# Tuning a nanobody against a bacterial biotin ligase

The target is biotin--[acetyl-CoA-carboxylase] ligase from Actinomycetota, an enzyme that attaches biotin to a carrier protein. The binding site spans helices and neighbouring loops, mixing hydrophobic patches with charged side chains.

Target sequence: MEKRMPADLLDASAISHALPGSYWRVSTISEATSTQELLRTSNPSHGDVLATEFQSAGRGRLDRSFEAERSTALLFSLFIKPRITQERWSFIPLLAGLSVVQVLNSLCESNKFFTKWPNDILINEKKISGMISEVCGDGIIVGIGINTTMSRAQLPVSSATSVLIELGIVLNRNELLAEILRQFSQNLADWESGRDFLAEYTSLSSTINREVKAIAPDGVEAIGTALGVDESGALLLSDQQIIRVGDLLHLR

The binder is a 119-residue nanobody, numbered sequentially rather than by an antibody scheme.

Starting sequence: QVQLQESGGGLVQAGGSLRLSCAASGSTSSIYRMGWYRQAPGKEREFVAAILVFDFTMWRDSVKGRFTISRDNAKNTVYLQMNSLKPEDTAVYYCAALTRRGGDYTKYWGQGTQVTVSS

In silico complex, binder last:
């Protein structure tokens, strides 16, 4: 028997029942051009979430595409209006990535998920998640894709993987989304109240304490040891170099 | 404290079926997830299937479509229906419960029940 019929198709009602008392309002649709674009153009309110089974024009960082076969990834965007000055919002993607890592390690009973600065999540040195963010009106939209059940043949590059490939586990995407929303709203509230997340981010980072090469959008390269991140989410390299944006290569 | 009691193991021919039960007692209101792990001789214990609050399920890919997990909340009991059994399913099957209190997680184990699948 190939597969049991779709026990984990996205179900907004089930996700909402798993989040009693929260401000999240989850909608699901079977197909979207991009959850990021659709949510951005919908005039969203704090706590709006849009998830889909398939994106025909999925977006990654720096205008790259994000591609996934139907129902093999958790694909969603969320909108929040942070209760903190907008100068601090550049840390929010790192806080979201941290929240996803916490949930994946918990649900999979693993200690192998880590962030890769700035917006990736890795297991066994391969990418299983990416995210993008953008300011929208008086808030921020965060888009997240997580490779749950893609097979090796379905992955676009050899440096990508899925939870199924690495751990042999078929995660329920409804539960995964509900737990991510719960964890992120808790972390967001704590962060807005002044909690310092820098040490916790560092402990779950695959980047900190490594030799890295940062490549800016203009092609300028910086090489050094990743020492930490600051309150804005900028990467601190050796020799007092500060990296705010770019692609990162782990050299060792 | 949570106590777990498994039952339903035994010997069965390949292609056959067994139904395992795991009854939870004690401080059961904090149980977030109940499920099954298995351990064959000389191998590490491995995850098989779990059912969470609100009946979300997760499972090991090699048992998908053959095993079904379900719950009777009135009895605090989780069932593993195992169909189309293969010799490689032979193992001691352990029930586990994961509790969540605040941000803390604690796992409790049953004593295990033997499942043997003959060819």
């Amino acid at each position: 028997m190939e597969k049991r019929m779709p026990a984990d198709l996205l179900d907004a009602s089930a996700i909402s029942h798993a989040l009693p008392g929260s401000y999240w309002r989850v909608s699901t649709i079977s197909e979207a051009t991009s959850t990021q674009e659709l949510l951005r153009t919908s005039n969203p309110s704090h706590g709006d979430v849009l998830a889909t089974e398939f994106q025909s024009a999925g977006r990654g960082r720096l205008d790259r595409s994000f591609e996934a076969e139907r129902s093999t990834a958790l694909l969603f965007s969320l909108f929040i209006k942070p209760r903190i000055t907008q100068e601090r919002w550049s840390f929010i993607p790192l806080l979201a990535g941290l929240s996803v890592v916490q949930v994946l390690n918990s649900l999979c009973e693993s200690n192998k998920f880590f962030t890769k600065w700035p917006n990736d999540i890795l297991i066994n040195e391969k990418k299983i998640s990416g995210m993008i963010s953008e300011v929208c009106g008086d808030g921020i939209i965060v888009g997240i894709g997580i490779n749950t059940t893609m097979s090796r043949a379905q992955l676009p590059v050899s440096s990508a993987t899925s939870v199924l490939i690495e751990l042999g586990i078929v995660l329920n995407r409804n539960e995964l989304l509900a737990e991510i929303l719960r964890q992120f709203s808790q972390n967001l509230a704590d962060w807005e109240s002044g909690r310092d997340f820098l040490a916790e981010y560092t402990s779950l980072s695959s980047t900190i304490n490594r030799e890295v090469k940062a490549i800016a959008p203009d092609g300028v390269e910086a090489i050094g040891t990743a020492l930490g991140v600051d309150e804005s989410g900028a990467l601190l390299l050796s020799d007092q170099q500060i990296i705010r944006v770019g692609d990162l290569l782990h050299l060792r | 404290q949570v106590q777990l009691q498994e039952s339903g193991g035994g010997l069965v021919q390949a292609g056959g079926s067994l139904r395992l039960s795991c009854a939870a007692s004690g401080s059961t209101s904090s149980i977030y997830r109940m499920g099954w792990y298995r351990q064959a001789p000389g191998k590490e214990r491995e995850f098989v299937a779990a059912i969470l609050v609100f009946d979300f399920t997760m499972w090991r890919d090699s048992v998908k479509g053959r095993f079904t997990i379900s719950r009777d909340n009135a009895k605090n009991t989780v069932y593993l229906q195992m169909n189309s059994l293969k010799p490689e399913d032979t193992a001691v099957y352990y029930c586990a419960a994961l509790t969540r209190r605040g941000g803390d997680y604690t796992k409790y184990w049953g004593q295990g029940t033997q499942v043997t699948v003959s060819s």

Nothing here is measured: all structures and binding effects are computational predictions. Each variant adds one binder mutation to the working design, the best so far, and is compared with it.

## 1. F54L

Problem: Is F54L predicted to raise affinity, reduce it or leave it alone?

Solution: It is predicted to be neutral and is not kept. In CDR2, Phe54 rests against the target's His17 and Ala18. Leucine keeps both and reaches target Ala14. Changes elsewhere may offset each other: binder Tyr105 gains a hydrogen bond, while losses include binder Arg33's salt bridge.

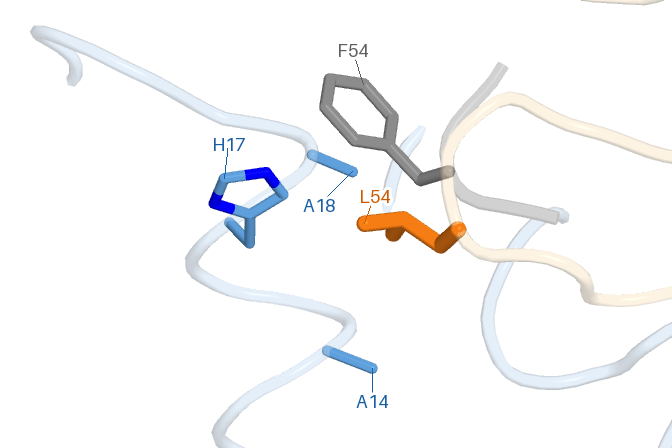
F54L beside target Ala14, His17 and Ala18, with the old side chain gray, the new one orange and target residues blue. In every panel, a dashed line is a polar contact in that particular model; the description keeps to bonds found in a majority of the models.

## 2. L52E

Problem: Before L52E goes on the order sheet, does it hurt binding?

Solution: No, the prediction is essentially neutral, and Leu52 stays. Either side chain at this CDR2 position lies against target Glu175. Pairing two acids brings no evident net penalty, perhaps because binder Met58 gains contact with target Ile169.

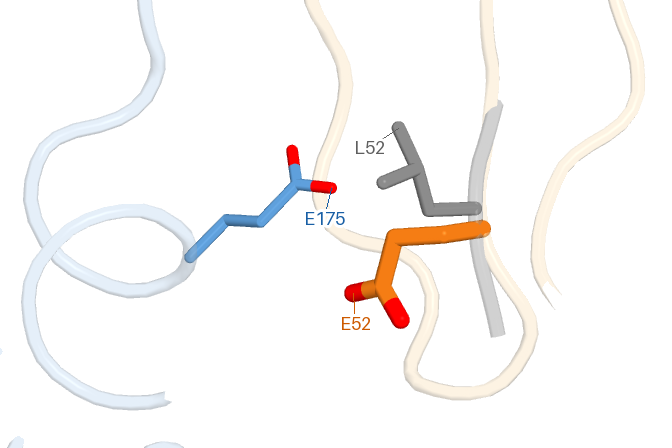
L52E beside target Glu175.

## 3. R100E

Problem: Would you expect R100E to destabilise the complex?

Solution: Yes, the predicted loss is large. Arg100 in CDR3 forms a salt bridge with target Glu179, despite the target's positive Arg182 nearby. The variant has no reliable modelled placement, plausibly because reversing the charge turns that bridge into repulsion.

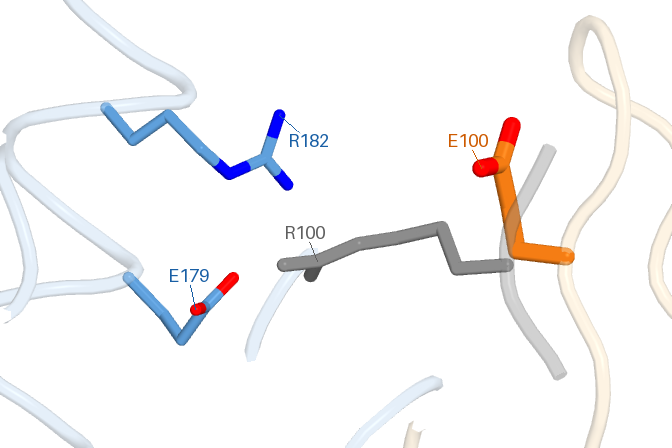
R100E beside target Glu179 and Arg182.

## 4. R33G

Problem: Could you say whether R33G is favourable for binding?

Solution: It is predicted to be strongly unfavourable. Arg33 in CDR1 hydrogen-bonds to the backbone of target Leu107 and forms a salt bridge with target Glu109. Glycine has no side chain for either job, and the binder's position becomes uncertain.

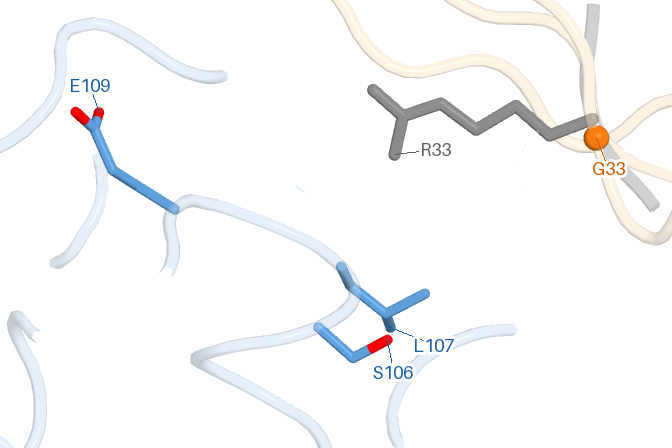
R33G beside target Ser106, Leu107 and Glu109.

## 5. M58V

Problem: How does M58V compare with the working design in affinity?

Solution: Its predicted affinity falls far short. Met58 in CDR2 nestles against target Leu171. Valine is shorter and branches near the backbone, so it may fit that spot poorly, though there is no dependable structure to check.

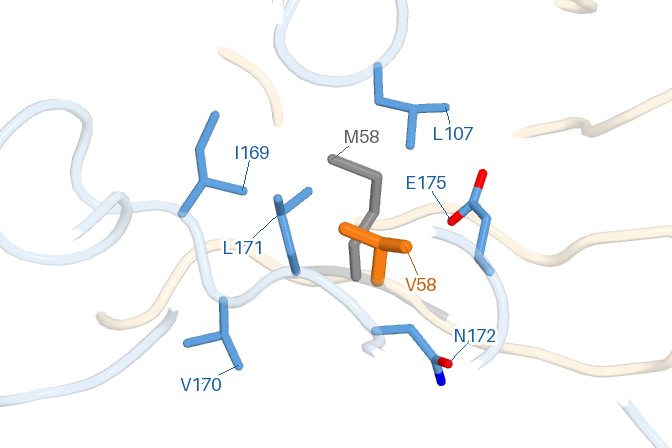
M58V beside target Leu107, Ile169, Leu171 and Glu175.

## 6. F54Y

Problem: Does F54Y improve binding?

Solution: Yes, predicted binding improves, and F54Y joins the working design. Tyrosine covers target His17 and Ala18 just as phenylalanine does. Its hydroxyl may suit a partly exposed position, but the unchanged contacts do not explain the gain.

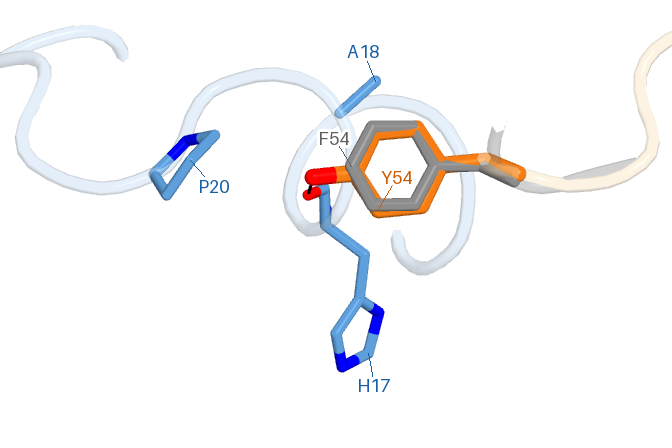
F54Y beside target His17, Ala18 and Pro20.

## 7. R100K

Problem: Is R100K affinity-enhancing, affinity-reducing or neutral?

Solution: It is predicted to reduce affinity, so Arg100 stays. Lysine keeps the positive charge but loses the salt bridge to target Glu179 and finds no lasting partner. Arginine's longer reach and broad, hydrogen-bonding tip probably matter here.

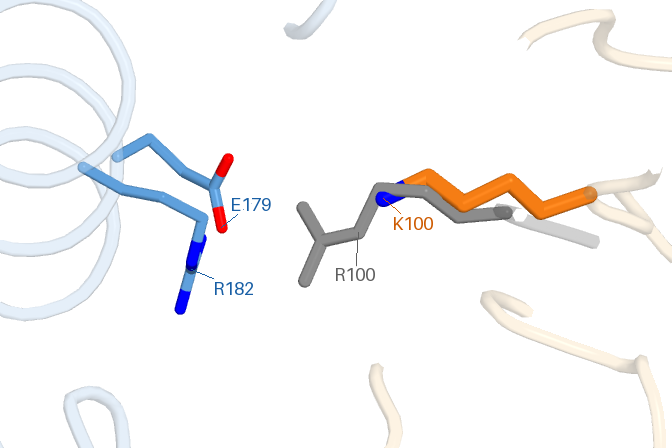
R100K beside target Glu179 and Arg182.

## 8. K107N

Problem: Before we order K107N, does it harm binding?

Solution: Yes, predicted binding suffers badly. Lys107 in CDR3 forms a salt bridge with target Glu109. Asparagine, shorter and uncharged, cannot replace that bridge, which may be why no convincing complex emerges.

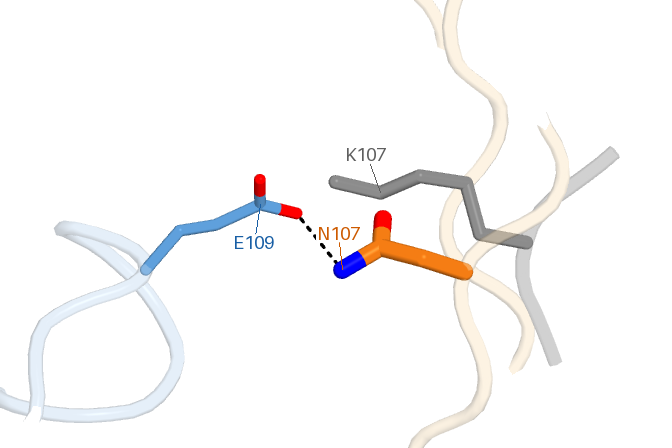
K107N beside target Glu109.

## 9. F56I

Problem: Should we expect F56I to destabilise the complex?

Solution: Yes, the complex is predicted to be much less stable. Phe56 in CDR2 fits among target Ala14, Ala18, Asn172, Asn174 and Glu175. Isoleucine is also hydrophobic, but probably cannot span these two stretches of chain as a flat ring does. Its own contacts are uncertain.

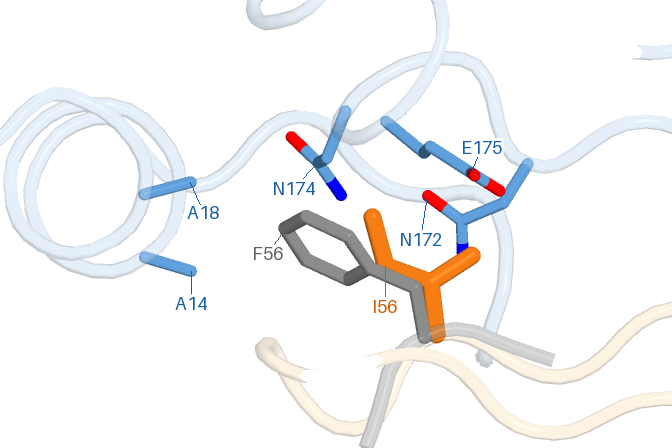
F56I, laid onto the earlier design's pose, beside target Ala14, Ala18, Asn172, Asn174 and Glu175.

## 10. M58I

Problem: May I ask whether M58I is a favourable change?

Solution: It is unfavourable in the prediction, so Met58 stays. Isoleucine touches target Glu175 instead of Leu171, and the neighbouring binder Trp59 loses its packing against target Val170. Together with M58V, this suggests that the position suits a long, flexible, unbranched side chain.

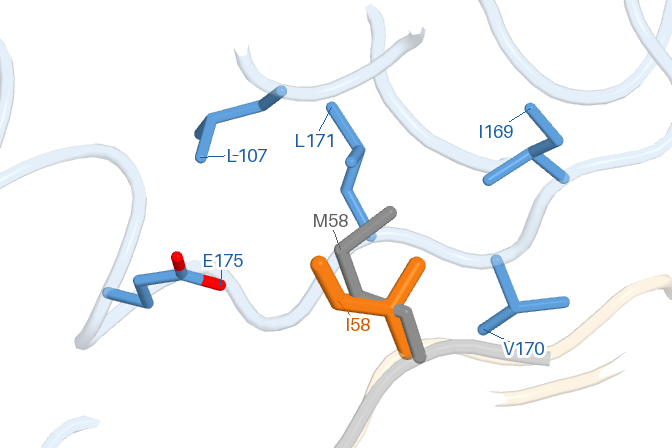
M58I beside target Val170, Leu171 and Glu175.

## 11. F56P

Problem: How does the affinity of F56P compare with that of the working design?

Solution: It is predicted to fall far below. Proline removes the ring that lies between target Ala14 and Ala18 and the stretch around Asn174, and no trustworthy arrangement remains. Lost packing is a likely cause, as with isoleucine, and proline may also distort CDR2.

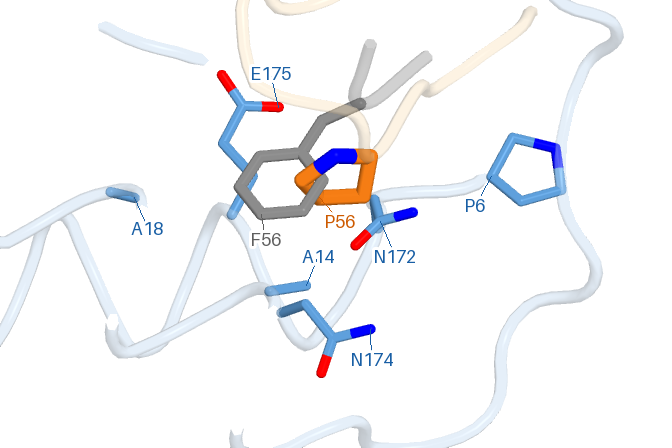
F56P beside target Ala14, Ala18, Asn172, Asn174 and Glu175.

## 12. R100Y

Problem: Does R100Y strengthen binding?

Solution: No, it makes predicted binding far worse. Tyrosine offers bulk but no positive charge for target Glu179, and the binder cannot be placed with confidence. As with glutamate and lysine, losing arginine's salt bridge seems the likeliest reason.

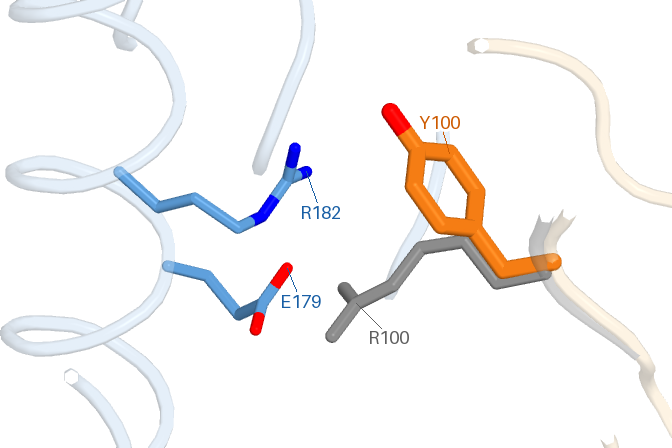
R100Y, laid onto the earlier design's pose, beside target Glu179 and Arg182.

## 13. L98I

Problem: Would you class L98I as enhancing, reducing or neutral for affinity?

Solution: It enhances predicted affinity and is carried forward with F54Y. Leu98 in CDR3 has no consistent target contact, and isoleucine only grazes target Glu109. Binder Asp61 also registers a gain in packing against target Val170. These small changes hardly explain the result, so the effect may be indirect, through loop shape.

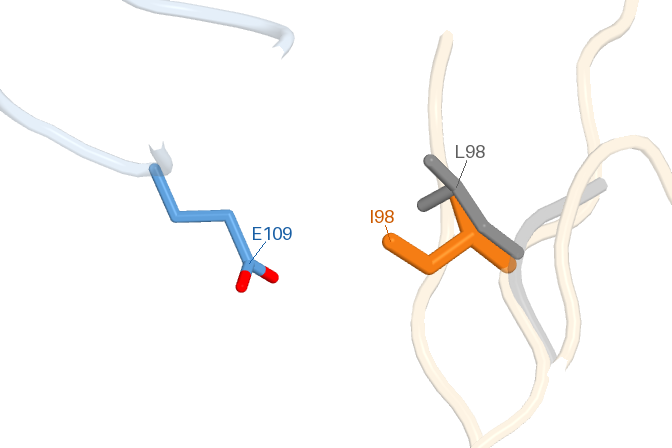
L98I beside target Glu109.

## 14. G103V

Problem: Before G103V is ordered, does it cost any binding?

Solution: No, it is computed to be about neutral, and Gly103 stays. Neither residue at this CDR3 position holds a contact with the target. Binder Trp59 loses packing against target Val170, apparently at little cost.

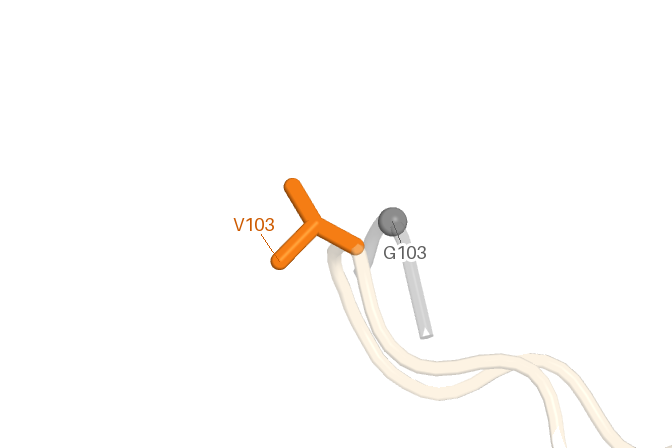
G103V, with no target residue close enough to be drawn.

## 15. R33N

Problem: Is R33N likely to destabilise the complex?

Solution: Yes, severely, according to the prediction. Asparagine can form hydrogen bonds, but lacks arginine's charge for target Glu109 and probably its reach to the backbone of target Leu107. As with glycine, the binding geometry is unresolved, and Arg33 stays.

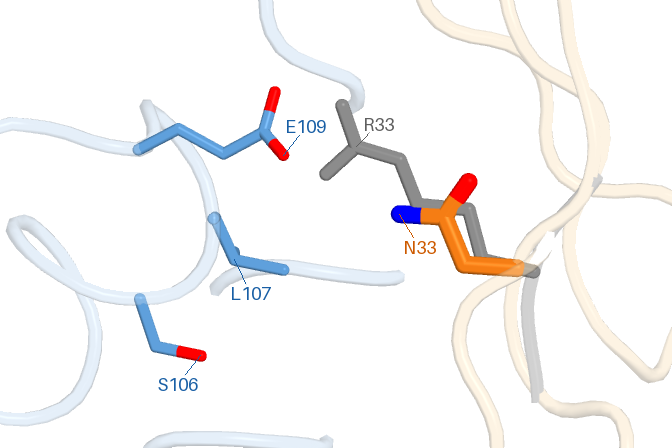
R33N, laid onto the earlier design's pose, beside target Ser106, Leu107 and Glu109.

## 16. L52N

Problem: Could you tell me whether L52N favours binding?

Solution: Yes, the predicted gain is large, and L52N enters the working design. Leucine merely leans on target Glu175, whereas the similarly sized asparagine hydrogen-bonds to it. A donor seems to be what this acid rewards, which also fits the neutral L52E, since a charged glutamate cannot donate such a bond.

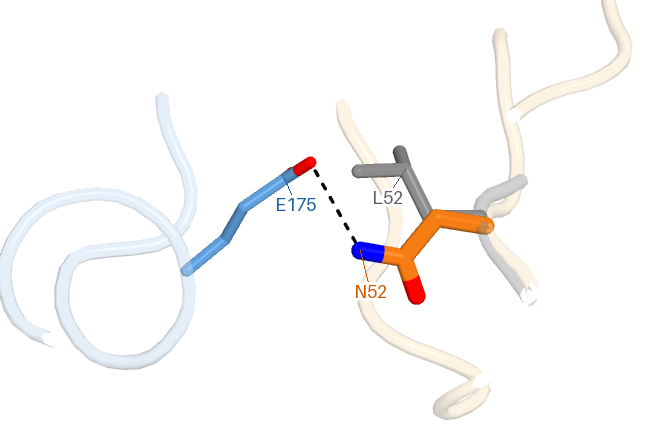
L52N beside target Glu175.

## The resulting design

The best design overall carries L52N, F54Y and L98I. It is predicted to bind far better than the start, with a confidently modelled interface.

Final sequence: QVQLQESGGGLVQAGGSLRLSCAASGSTSSIYRMGWYRQAPGKEREFVAAINVYDFTMWRDSVKGRFTISRDNAKNTVYLQMNSLKPEDTAVYYCAAITRRGGDYTKYWGQGTQVTVSS

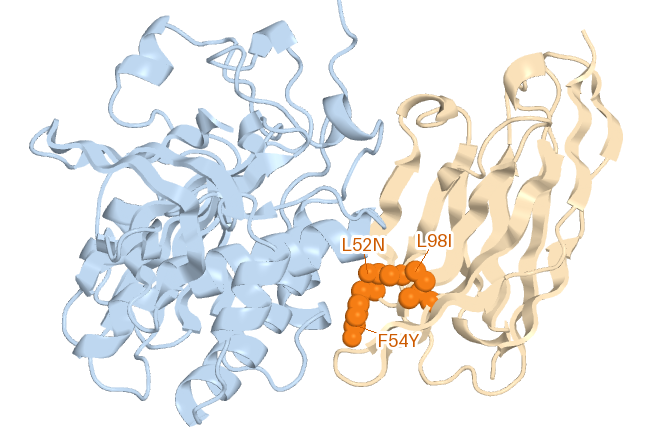
The whole final complex, with the target pale blue, the binder pale orange and the L52N, F54Y and L98I side chains as orange spheres.

## What this target wants

The predictions favour positive charges and hydrogen-bond donors facing the target's acids. Binder Arg33 and Lys107 pair with target Glu109, binder Arg100 pairs with target Glu179, and binder Asn52 donates to target Glu175. The binder's Tyr32, Tyr37 and Tyr105 add hydrogen bonds, as do the backbones of Trp59 and Asp61, though no variant tests these positions.

For packing, the predictions favour an aromatic ring at binder position 56 and a flexible methionine at 58. Position 54 is more tolerant, with tyrosine the best of those tried, and isoleucine is preferred to leucine at 98.

The changes to avoid on the binder are those that break its salt bridges, remove the Phe56 ring or put a beta-branched residue at 58. Even a conservative swap, lysine for Arg100, is predicted to weaken binding.